Side-chain swaps in an antibody against a KH domain protein

The target was a KH domain-containing protein from unclassified Candidatus Hadarchaeia: MIALVVRRGEIRFAVGRGGKVVRALERRFQAKIRIVEEGTETRKLAQDLLTPAKLLGVNVLYAGGKKEYRVRVPHSHLKRLPASINGIQIVLAKLTNKNIKLAFE

The starting antibody Fv, with heavy (HC) and light (LC) chains each numbered sequentially: VH: QVQLKESGPGLVQPSQTLSLTCTVSGFSSTDYYDNWVRQATGRGLEWMGGVRSKGSTSYNSALKSRLTITRDTSKSQVFLKMHSLQSEDTATYYCARKDYGPSEDGWERFAWGQGTTVTVSS VL: DIQMTQSPASLSASLGETVTIECRASEDIYSYLAWYQQKPGKSPQLLIYNAKDLLTGVPSRFSGSGSGTQYSLKINSLQSEDVASYFCQHQLPYPRTFGGGTKLELK

Here is the predicted structure of the unmutated complex.
Amino acid sequence: MIALVVRRGEIRFAVGRGGKVVRALERRFQAKIRIVEEGTETRKLAQDLLTPAKLLGVNVLYAGGKKEYRVRVPHSHLKRLPASINGIQIVLAKLTNKNIKLAFE
Amino acid sequence: QVQLKESGPGLVQPSQTLSLTCTVSGFSSTDYYDNWVRQATGRGLEWMGGVRSKGSTSYNSALKSRLTITRDTSKSQVFLKMHSLQSEDTATYYCARKDYGPSEDGWERFAWGQGTTVTVSS
Amino acid sequence: DIQMTQSPASLSASLGETVTIECRASEDIYSYLAWYQQKPGKSPQLLIYNAKDLLTGVPSRFSGSGSGTQYSLKINSLQSEDVASYFCQHQLPYPRTFGGGTKLELK
């Protein structure tokens, strides 16, 4: 999975008419591509990177003296994920600078 | 914190329907997932199913045909009904809550009830 | 459904010994594994989640390891309060099946 960060208000230019630009990029890079705006909060980023899977919420778990941000997904949506669990977690962690773990609830 | 207590009949006859209530007290958020787990004496744990605060359910496929889990959020109660009881349904039944807390400032909490023993026999 | 196989079914050990309990999943569970402790007459309690992460208040002599389909719970320097049954459970999509359990006793 590749996340492209664009300036606020510029998503439509990176996606293109009918998603044409983003699909061309996906073919070129052989990877799932998601366009996100600069400064987007964690919940919205999670929903954007999970689509078509839904976001149930983002909650905190404390263990071993550290925070884990649990990104909750309906258990029935495991096969709706646009990329691997690890791929989504890595991209979200890099975008948010948080310890991210997907949870299937 | 949050406390859970199971209640229901201690003794039930074969082929009858089991009805259990889990009553939740103490502080809890509006975002949680309640589960039923059972354990036959000296045996392992079996996850039966659960219900979210918003009403969606999930069930163990082996039990799904005869198991219904519902809730009443206004009374802080979760219900289990299981039809066609057999002797292998003799177990201690637990309810358990995963409380997700407020999405902005909360953190997950776990709580188990103390269990209620159900015997299916003459 | 994902099947969880736990071994051994029972284990006897002396105080101060190190013990290991194994848990195998029928398919990759991506470290979505929990370990529970159940003392006699009590409800189960969560010790470890994500295969390796100890909950607050769990003694550091407990540790979890593994990935893929193979996972272990280790107890270093066994204490008398560690006498219990131990269960693994996967935390992937439902049903969240448990392992068959391991009953730990003192020699």
């Amino acid at each position: 999975m590749i996340a492209l960060v664009v300036r606020r208000g510029e998503i439509r230019f990176a996606v293109g008419r009918g998603g044409k630009v983003v699909r061309a990029l996906e073919r070129r890079f052989q990877a799932k591509i998601r366009i996100v705006e600069e400064g987007t909060e964690t919940r919205k980023l999670a929903q954007d990177l999970l689509t078509p899977a839904k976001l149930l919420g983002v909650n905190v778990l404390y263990a071993g003296g550290k925070k884990e941000y649990r990104v909750r997904v309906p258990h029935s949506h495991l096969k709706r994920l646009p990329a691997s669990i690890n791929g989504i977690q890595i991209v979200l962690a890099k975008l948010t600078n948080k310890n991210i773990k997907l949870a299937f609830e | 914190q949050v406390q859970l207590k199971e209640s229901g009949p201690g003794l039930v006859q074969p082929s009858q329907t089991l009805s259990l209530t889990c009553t939740v007290s103490g502080f809890s958020s509006t975002d949680y997932y309640d589960n039923w787990v059972r354990q036959a004496t000296g045996r392992g744990l079996e996850w039966m199913g659960g219900v979210r605060s918003k009403g969606s359910t999930s069930y163990n496929s082996a039990l799904k045909s005869r198991l219904t889990i519902t809730r009443d959020t206004s009374k802080s109660q979760v219900f289990l009904k299981m039809h066609s009881l057999q002797s292998e349904d003799t177990a201690t039944y637990y309810c358990a809550r995963k409380d997700y807390g407020p999405s902005e400032d909360g953190w997950e909490r776990f709580a188990w009830g103390q269990g209620t023993t159900v015997t299916v026999s003459s | 459904d994902i099947q969880m196989t736990q071994s051994p079914a029972s284990l006897s050990a002396s105080l101060g010994e190190t013990v290991t309990i194994e848990c195998r999943a029928s398919e990759d569970i991506y470290s979505y594994l929990a370990w529970y402790q159940q003392k006699p007459g009590k409800s189960p309690q969560l010790l470890i989640y994500n295969a390796k992460d100890l909950l607050t208040g769990v003694p550091s002599r407990f540790s979890g390891s593994g990935s893929g389909t193979q996972y272990s719970l280790k107890i270093n320097s066994l204490q008398s309060e560690d006498v219990a049954s131990y269960f693994c459970q996967h935390q992937l999509p439902y049903p969240r099946t448990f392992g068959g359990g391991t009953k730990l006793e003192l020699k």

Every structure and outcome here comes from prediction, and none from measurement.

1. The first trial made the swap HC p.Tyr100Lys in CDR-H3, and computed binding went down. The tyrosine had rested against target Arg72 and Glu105, hydrogen-bonding to that glutamate and, through its backbone, to target Asn59. Lysine might seem a natural partner for a glutamate, but this variant could not be placed reliably on the target. The starting design remained the current lead.

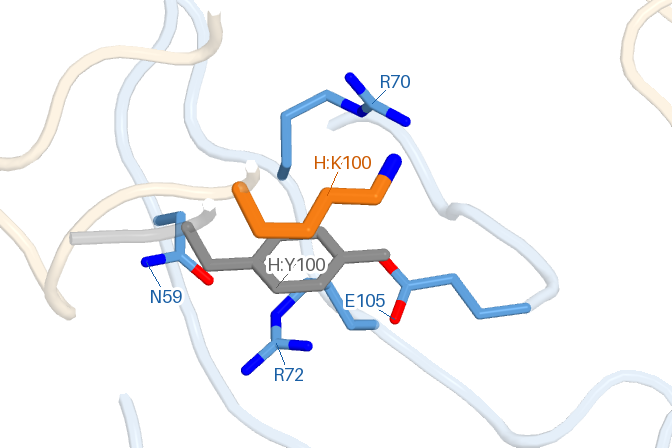
HC p.Tyr100Lys, with the old side chain in gray, the new one in orange, and target Asn59, Arg70, Arg72 and Glu105 in blue. Each close-up shows one of several predicted models, with close polar atoms joined by dashes; only those that persist from model to model count as bonds in the text.

2. Pairing HC p.Tyr100Asp with HC p.Trp107Met sent computed binding down. The swaps removed both aromatic side chains, including the tryptophan that had lain against target Val60 and Tyr62. No dependable pose emerged, and their effects could not be separated.

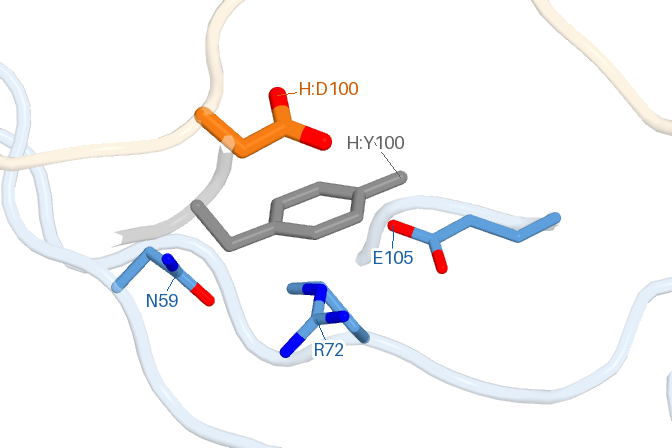
HC p.Tyr100Asp beside target Asn59, Arg72 and Glu105.

3. With HC p.Gly101Ser and LC p.Gln91Lys, computed binding stayed about level, and neither was kept. The backbones of HC Ser101 and Gly106 took over from HC Tyr100 in hydrogen-bonding to target Asn59, while HC Trp107 lost its contact with target Val60. Gains and losses may have cancelled. LC position 91 only grazed target Phe104 with either side chain.

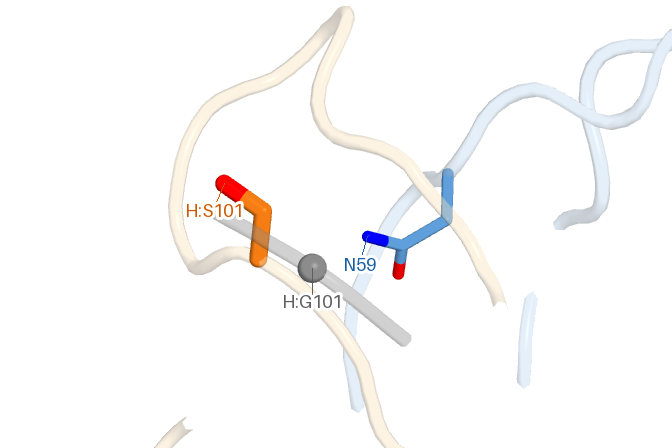
HC p.Gly101Ser and target Asn59.

4. This trial combined HC p.Tyr100Leu with LC p.Tyr49Trp, and computed binding probably went down. Leucine has no hydroxyl to offer target Glu105, while tryptophan enlarged a framework residue that had sat against target Leu61, Ala63 and Glu68. The new pose was too uncertain to show whether either change mattered.

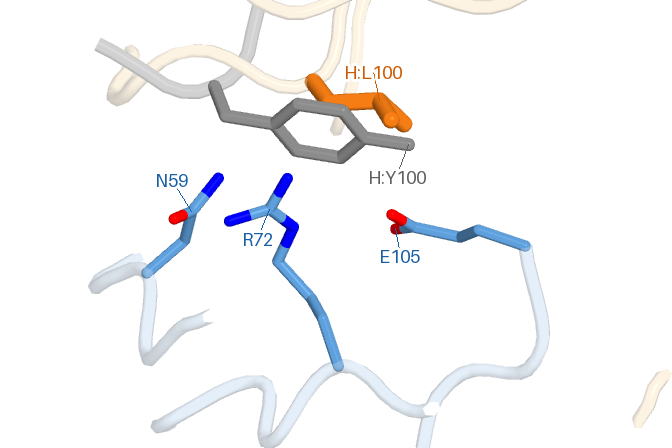
HC p.Tyr100Leu with target Asn59, Arg72 and Glu105.

5. HC p.Tyr100Gly, made alone, lowered computed binding. Glycine left no side chain to cover target Arg72 and Glu105, and it may also have loosened the loop. There was no trustworthy pose to inspect, but together with the lysine result, this suggested that the tyrosine helped anchor CDR-H3.

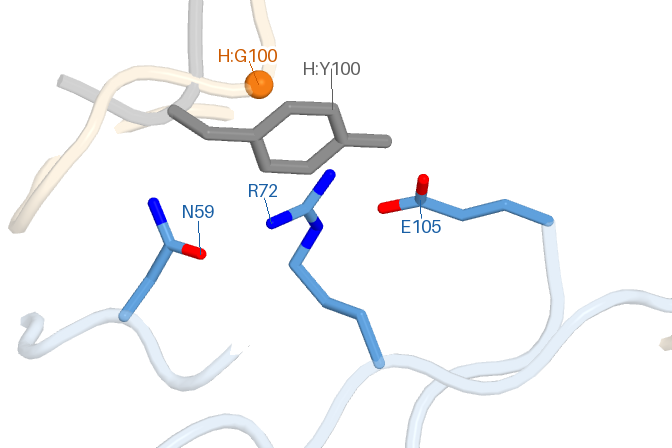
HC p.Tyr100Gly near target Asn59, Arg72 and Glu105.

6. After LC p.Tyr94Gln in CDR-L3, computed binding went down. The tyrosine had leaned on target His75 and Glu105. A flexible, polar glutamine may have been a poor substitute for that ring surface, though its contacts could not be modelled with confidence.

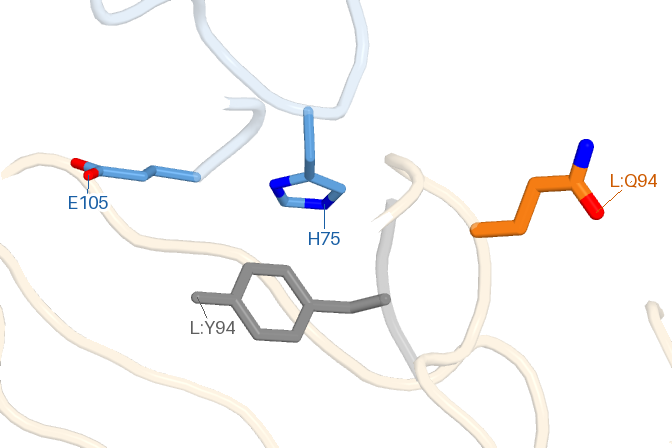
LC p.Tyr94Gln beside target His75 and Glu105.

7. The neighboring swaps LC p.Pro93Val and LC p.Tyr94Pro drove computed binding up sharply, and this design became the current lead. LC position 93 kept its contact with target His75 and traded target Leu78 for Phe104. LC Pro94 also met His75, but gave up the tyrosine's contact with target Glu105. Elsewhere, LC Leu92 picked up target Leu78, LC Tyr30 reached target Ile85, and LC Thr56 hydrogen-bonded to the backbone of target Gly64. Moving the proline along may have reshaped the loop and seated the light chain better on this largely nonpolar patch, although neither swap could be credited alone.

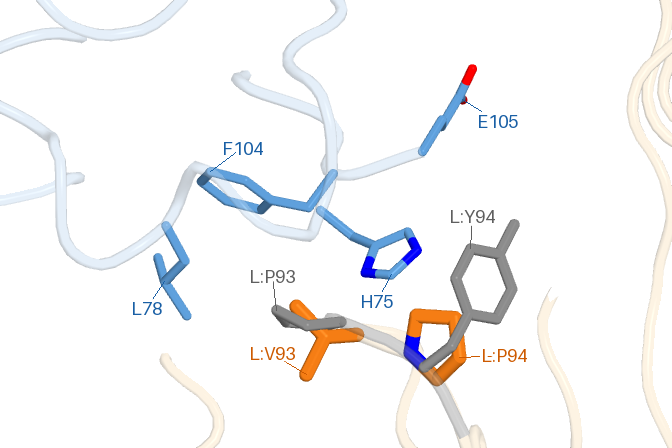
LC p.Pro93Val and LC p.Tyr94Pro with target His75, Leu78, Phe104 and Glu105.

8. Adding LC p.Tyr30Phe and LC p.Asn50Ser to the current lead brought computed binding down. In CDR-L1, phenylalanine still met target Ile85. In CDR-L2, asparagine had hydrogen-bonded to target Glu68 and pressed against target Lys101, and the shorter serine hardly reached either. That looked the likelier cause, but the swaps were not tested separately, and LC Leu92 also lost target Leu78.

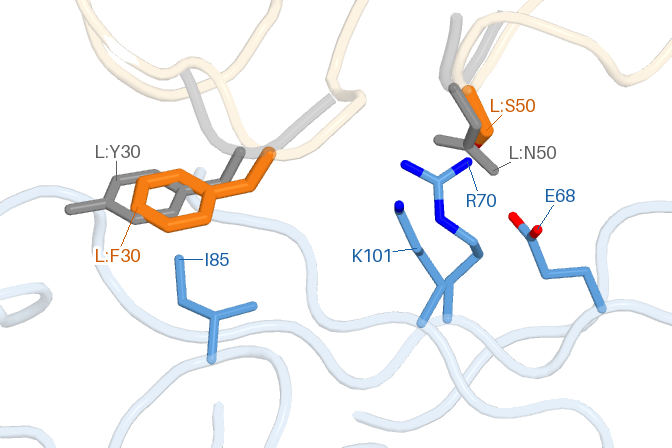
LC p.Asn50Ser and LC p.Tyr30Phe with target Glu68, Arg70, Ile85 and Lys101.

9. With LC p.Pro94Gly, computed binding went down steeply. Proline had fitted against target His75, which glycine merely brushed. New contacts between HC Arg52 and target Glu105 did not make up the difference. The proline ring plausibly supplied both a contact surface and a restraint on the loop, and glycine offers neither.

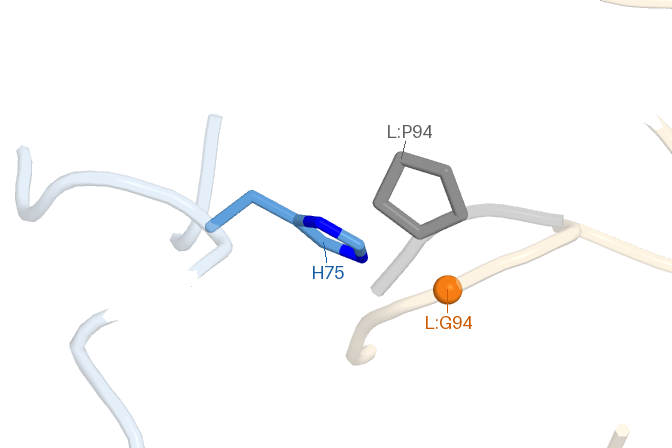
LC p.Pro94Gly next to target His75.

10. The CDR-L2 swap LC p.Leu55Met raised computed binding and was carried into the current lead. Leucine had only skimmed target Ala63 and Gly64, whereas methionine settled against Ala63. Its longer, unbranched side chain probably reached the small methyl group more easily. Farther away, HC Arg52 gained a contact with target Leu56, and LC Leu92 lost its contact with target Leu78.

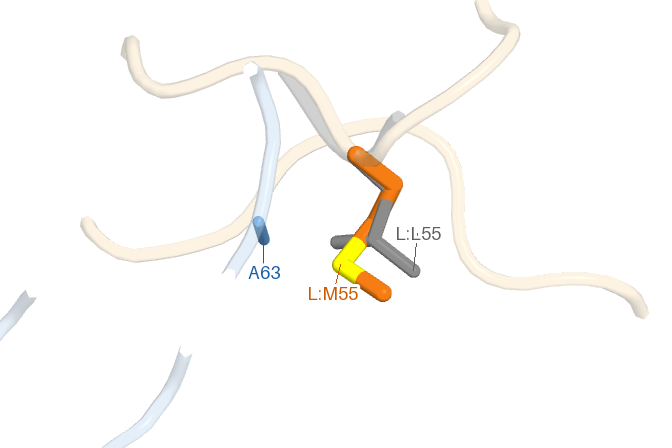
LC p.Leu55Met next to target Ala63.

11. LC p.Tyr32Trp in CDR-L1 took computed binding far down. The tyrosine had nestled among target Ile85, Lys101, Leu102 and Phe104, hydrogen-bonding to Gln89 and the Leu102 backbone. Tryptophan kept the Lys101 and Leu102 contacts but left Ile85, Gln89 and Phe104 for target Arg70 and Ala103. LC Asn50 and Met55 also lost packing, suggesting that the larger ring, which has no hydroxyl, fitted poorly and disturbed its neighbors.

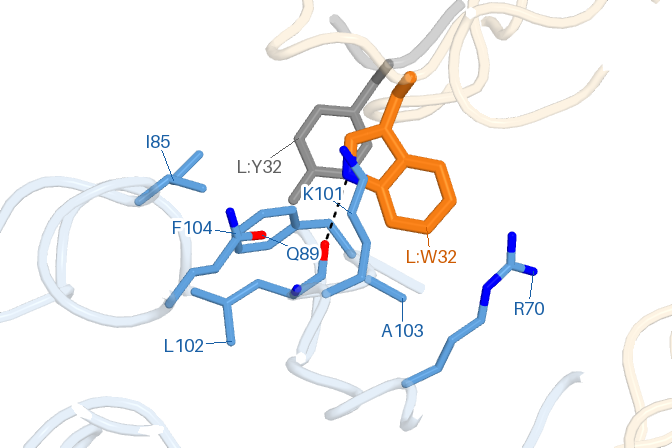
LC p.Tyr32Trp among target Arg70, Ile85, Gln89, Lys101, Leu102, Ala103 and Phe104.

12. Together, HC p.Trp107Tyr and LC p.Ser31Asp left computed binding about the same, so the current lead stood. Tyrosine covered target Val60 and Tyr62 as tryptophan had, so a smaller aromatic ring seemed sufficient. LC Ser31 had made no lasting contact, and aspartate only just reached target Lys101. LC Asp53 gained packing against target Lys66 without evident benefit.

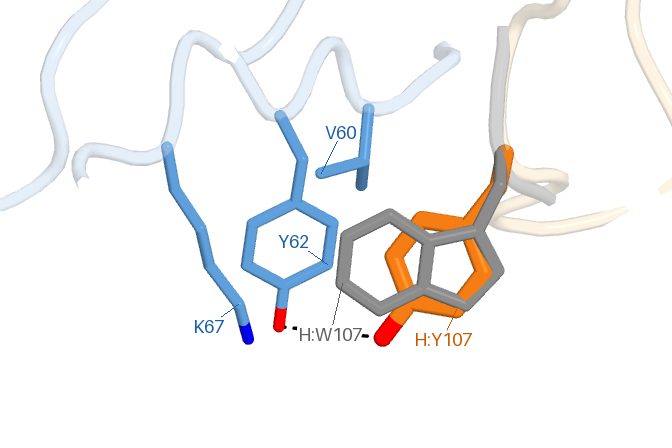
HC p.Trp107Tyr with target Val60, Tyr62 and Lys67.

13. When HC p.Arg52Ser was paired with HC p.Pro102Ser, computed binding fell. Shortening the CDR-H2 arginine removed its contact with target Leu56. The proline had no steady partner, and its replacement only brushed target Asn59 and Val60. However, hydrogen bonds disappeared between HC Tyr100 and target Glu105, and between the backbones of HC Glu108 and target Val60. The proline may have braced CDR-H3, though either swap could have caused the drop.

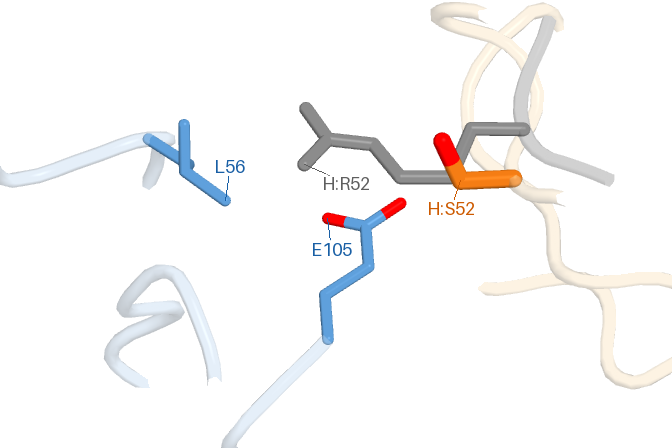
HC p.Arg52Ser with target Leu56 and Glu105.

14. HC p.Tyr33Arg in CDR-H1 made little difference to computed binding and was not kept. The tyrosine had no consistent contact, and arginine came only marginally within reach of target Glu105. The opposite charges formed no salt bridge, which may explain the lack of gain.

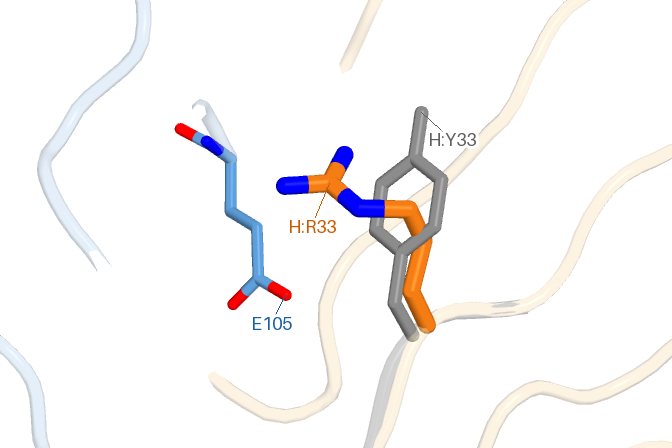
HC p.Tyr33Arg and target Glu105.

15. LC p.Ser31Asp returned on its own, and computed binding held roughly steady. Again the aspartate sat at the fringe of target Lys101, apparently too peripheral to help. As in the previous trial, HC Arg52 let go of target Leu56 at no clear cost. The current lead was unchanged.

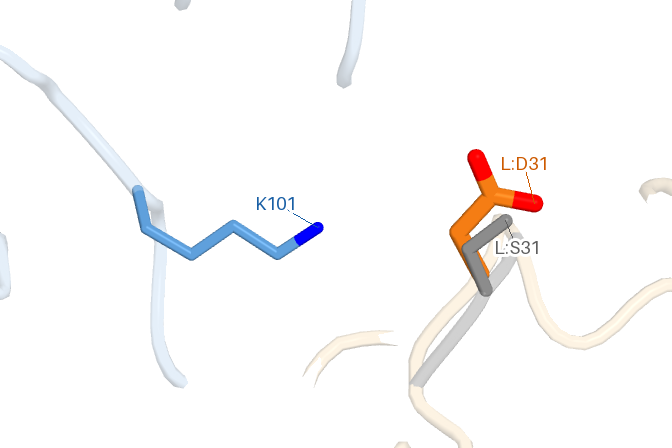
LC p.Ser31Asp and target Lys101.

16. The combination of HC p.Tyr100Glu and LC p.Thr56Ile pushed computed binding a long way down. Glutamate lost the tyrosine's contacts and put a negative charge near target Glu105, where repulsion was likely. Isoleucine lost the threonine's hydrogen bond to the backbone of target Gly64. The antibody also shifted, separating HC Gly106 from target Val60 and HC Trp107 from target Tyr62. Both swaps may have contributed.

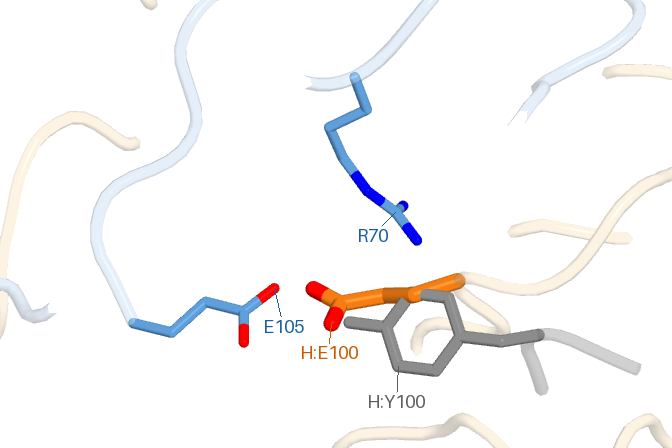
HC p.Tyr100Glu near target Arg70 and Glu105, with the old binder overlaid on the new pose.

17. With HC p.Ser103Thr and LC p.Leu92Ala, computed binding went down sharply. HC position 103 scarcely met target Asn59 before or after. LC Leu92, however, had lain against target Phe104, which alanine could hardly reach, and LC Met55 also came off target Ala63. Lost hydrophobic packing was the more plausible explanation, although the alanine was never tested alone.

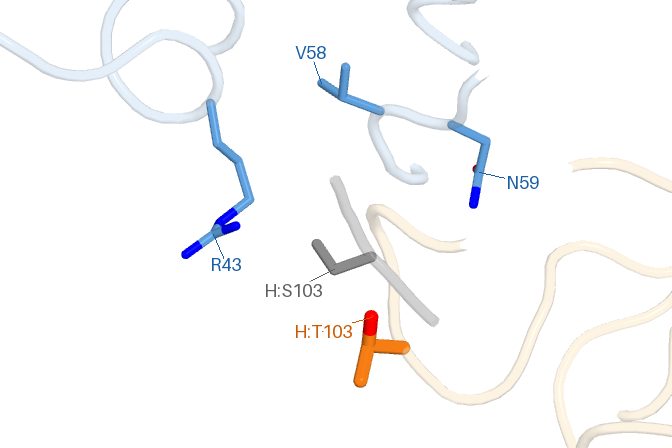
HC p.Ser103Thr with target Arg43, Val58 and Asn59.

18. HC p.Tyr100Phe together with HC p.Trp107Arg produced a large fall in computed binding. Phenylalanine kept the backbone hydrogen bond to target Asn59 and still touched target Glu105, but lost the hydrogen bond to Glu105 and the packing against target Asn59 and Arg72. Arginine failed to reproduce the tryptophan's fit over target Val60 and Tyr62. The antibody moved, and the backbone pairing of HC Gly106 and Glu108 with Val60 broke, with Gly106 switching to Tyr62. The missing hydroxyl, the charge on a nonpolar patch, or both could have been responsible.

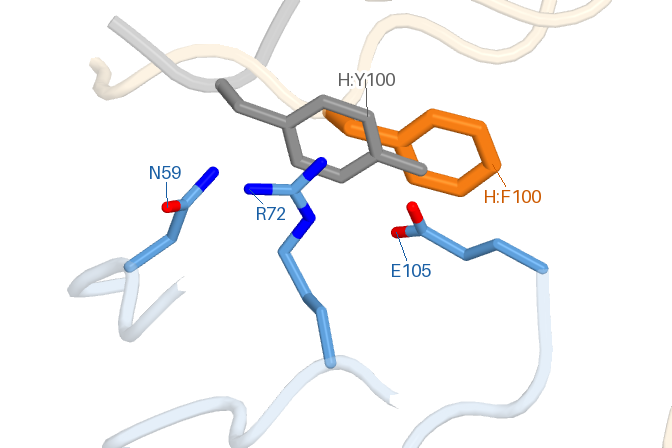
HC p.Tyr100Phe beside target Asn59, Arg72 and Glu105.

The best design overall came from trial 10 and carried LC p.Leu55Met, LC p.Pro93Val and LC p.Tyr94Pro: VH: QVQLKESGPGLVQPSQTLSLTCTVSGFSSTDYYDNWVRQATGRGLEWMGGVRSKGSTSYNSALKSRLTITRDTSKSQVFLKMHSLQSEDTATYYCARKDYGPSEDGWERFAWGQGTTVTVSS VL: DIQMTQSPASLSASLGETVTIECRASEDIYSYLAWYQQKPGKSPQLLIYNAKDLMTGVPSRFSGSGSGTQYSLKINSLQSEDVASYFCQHQLVPPRTFGGGTKLELK

Its computed binding was far above that of the start, and its interface was predicted with moderate confidence.

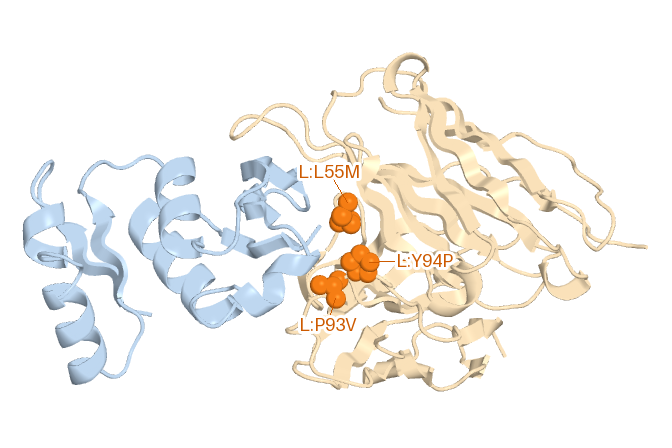
The whole final complex, with the target in pale blue, the binder in pale orange and the side chains that differ from the start as orange spheres.

For this target, the predictions favored close, mostly nonpolar packing from the light chain: LC Leu92, Val93 and Pro94 around target His75 and Phe104, and LC Met55 against target Ala63. They preferred tyrosine at LC 32, where it combined ring packing with a hydrogen bond to target Gln89. The hydrogen bonds of LC Asn50 and Thr56 also looked worth keeping, though that evidence came from paired swaps. On the heavy chain, they favored Tyr100 against target Arg72 and Glu105, and apparently an aromatic ring, tryptophan or tyrosine, at HC 107, in a loop whose backbone paired with target Val60.

The predictions argued against replacing HC Tyr100, putting tryptophan at LC 32 or glycine at LC 94, and probably against shortening LC Leu92. Adding complementary charges at the rim, at HC 33 or LC 31, brought no predicted gain.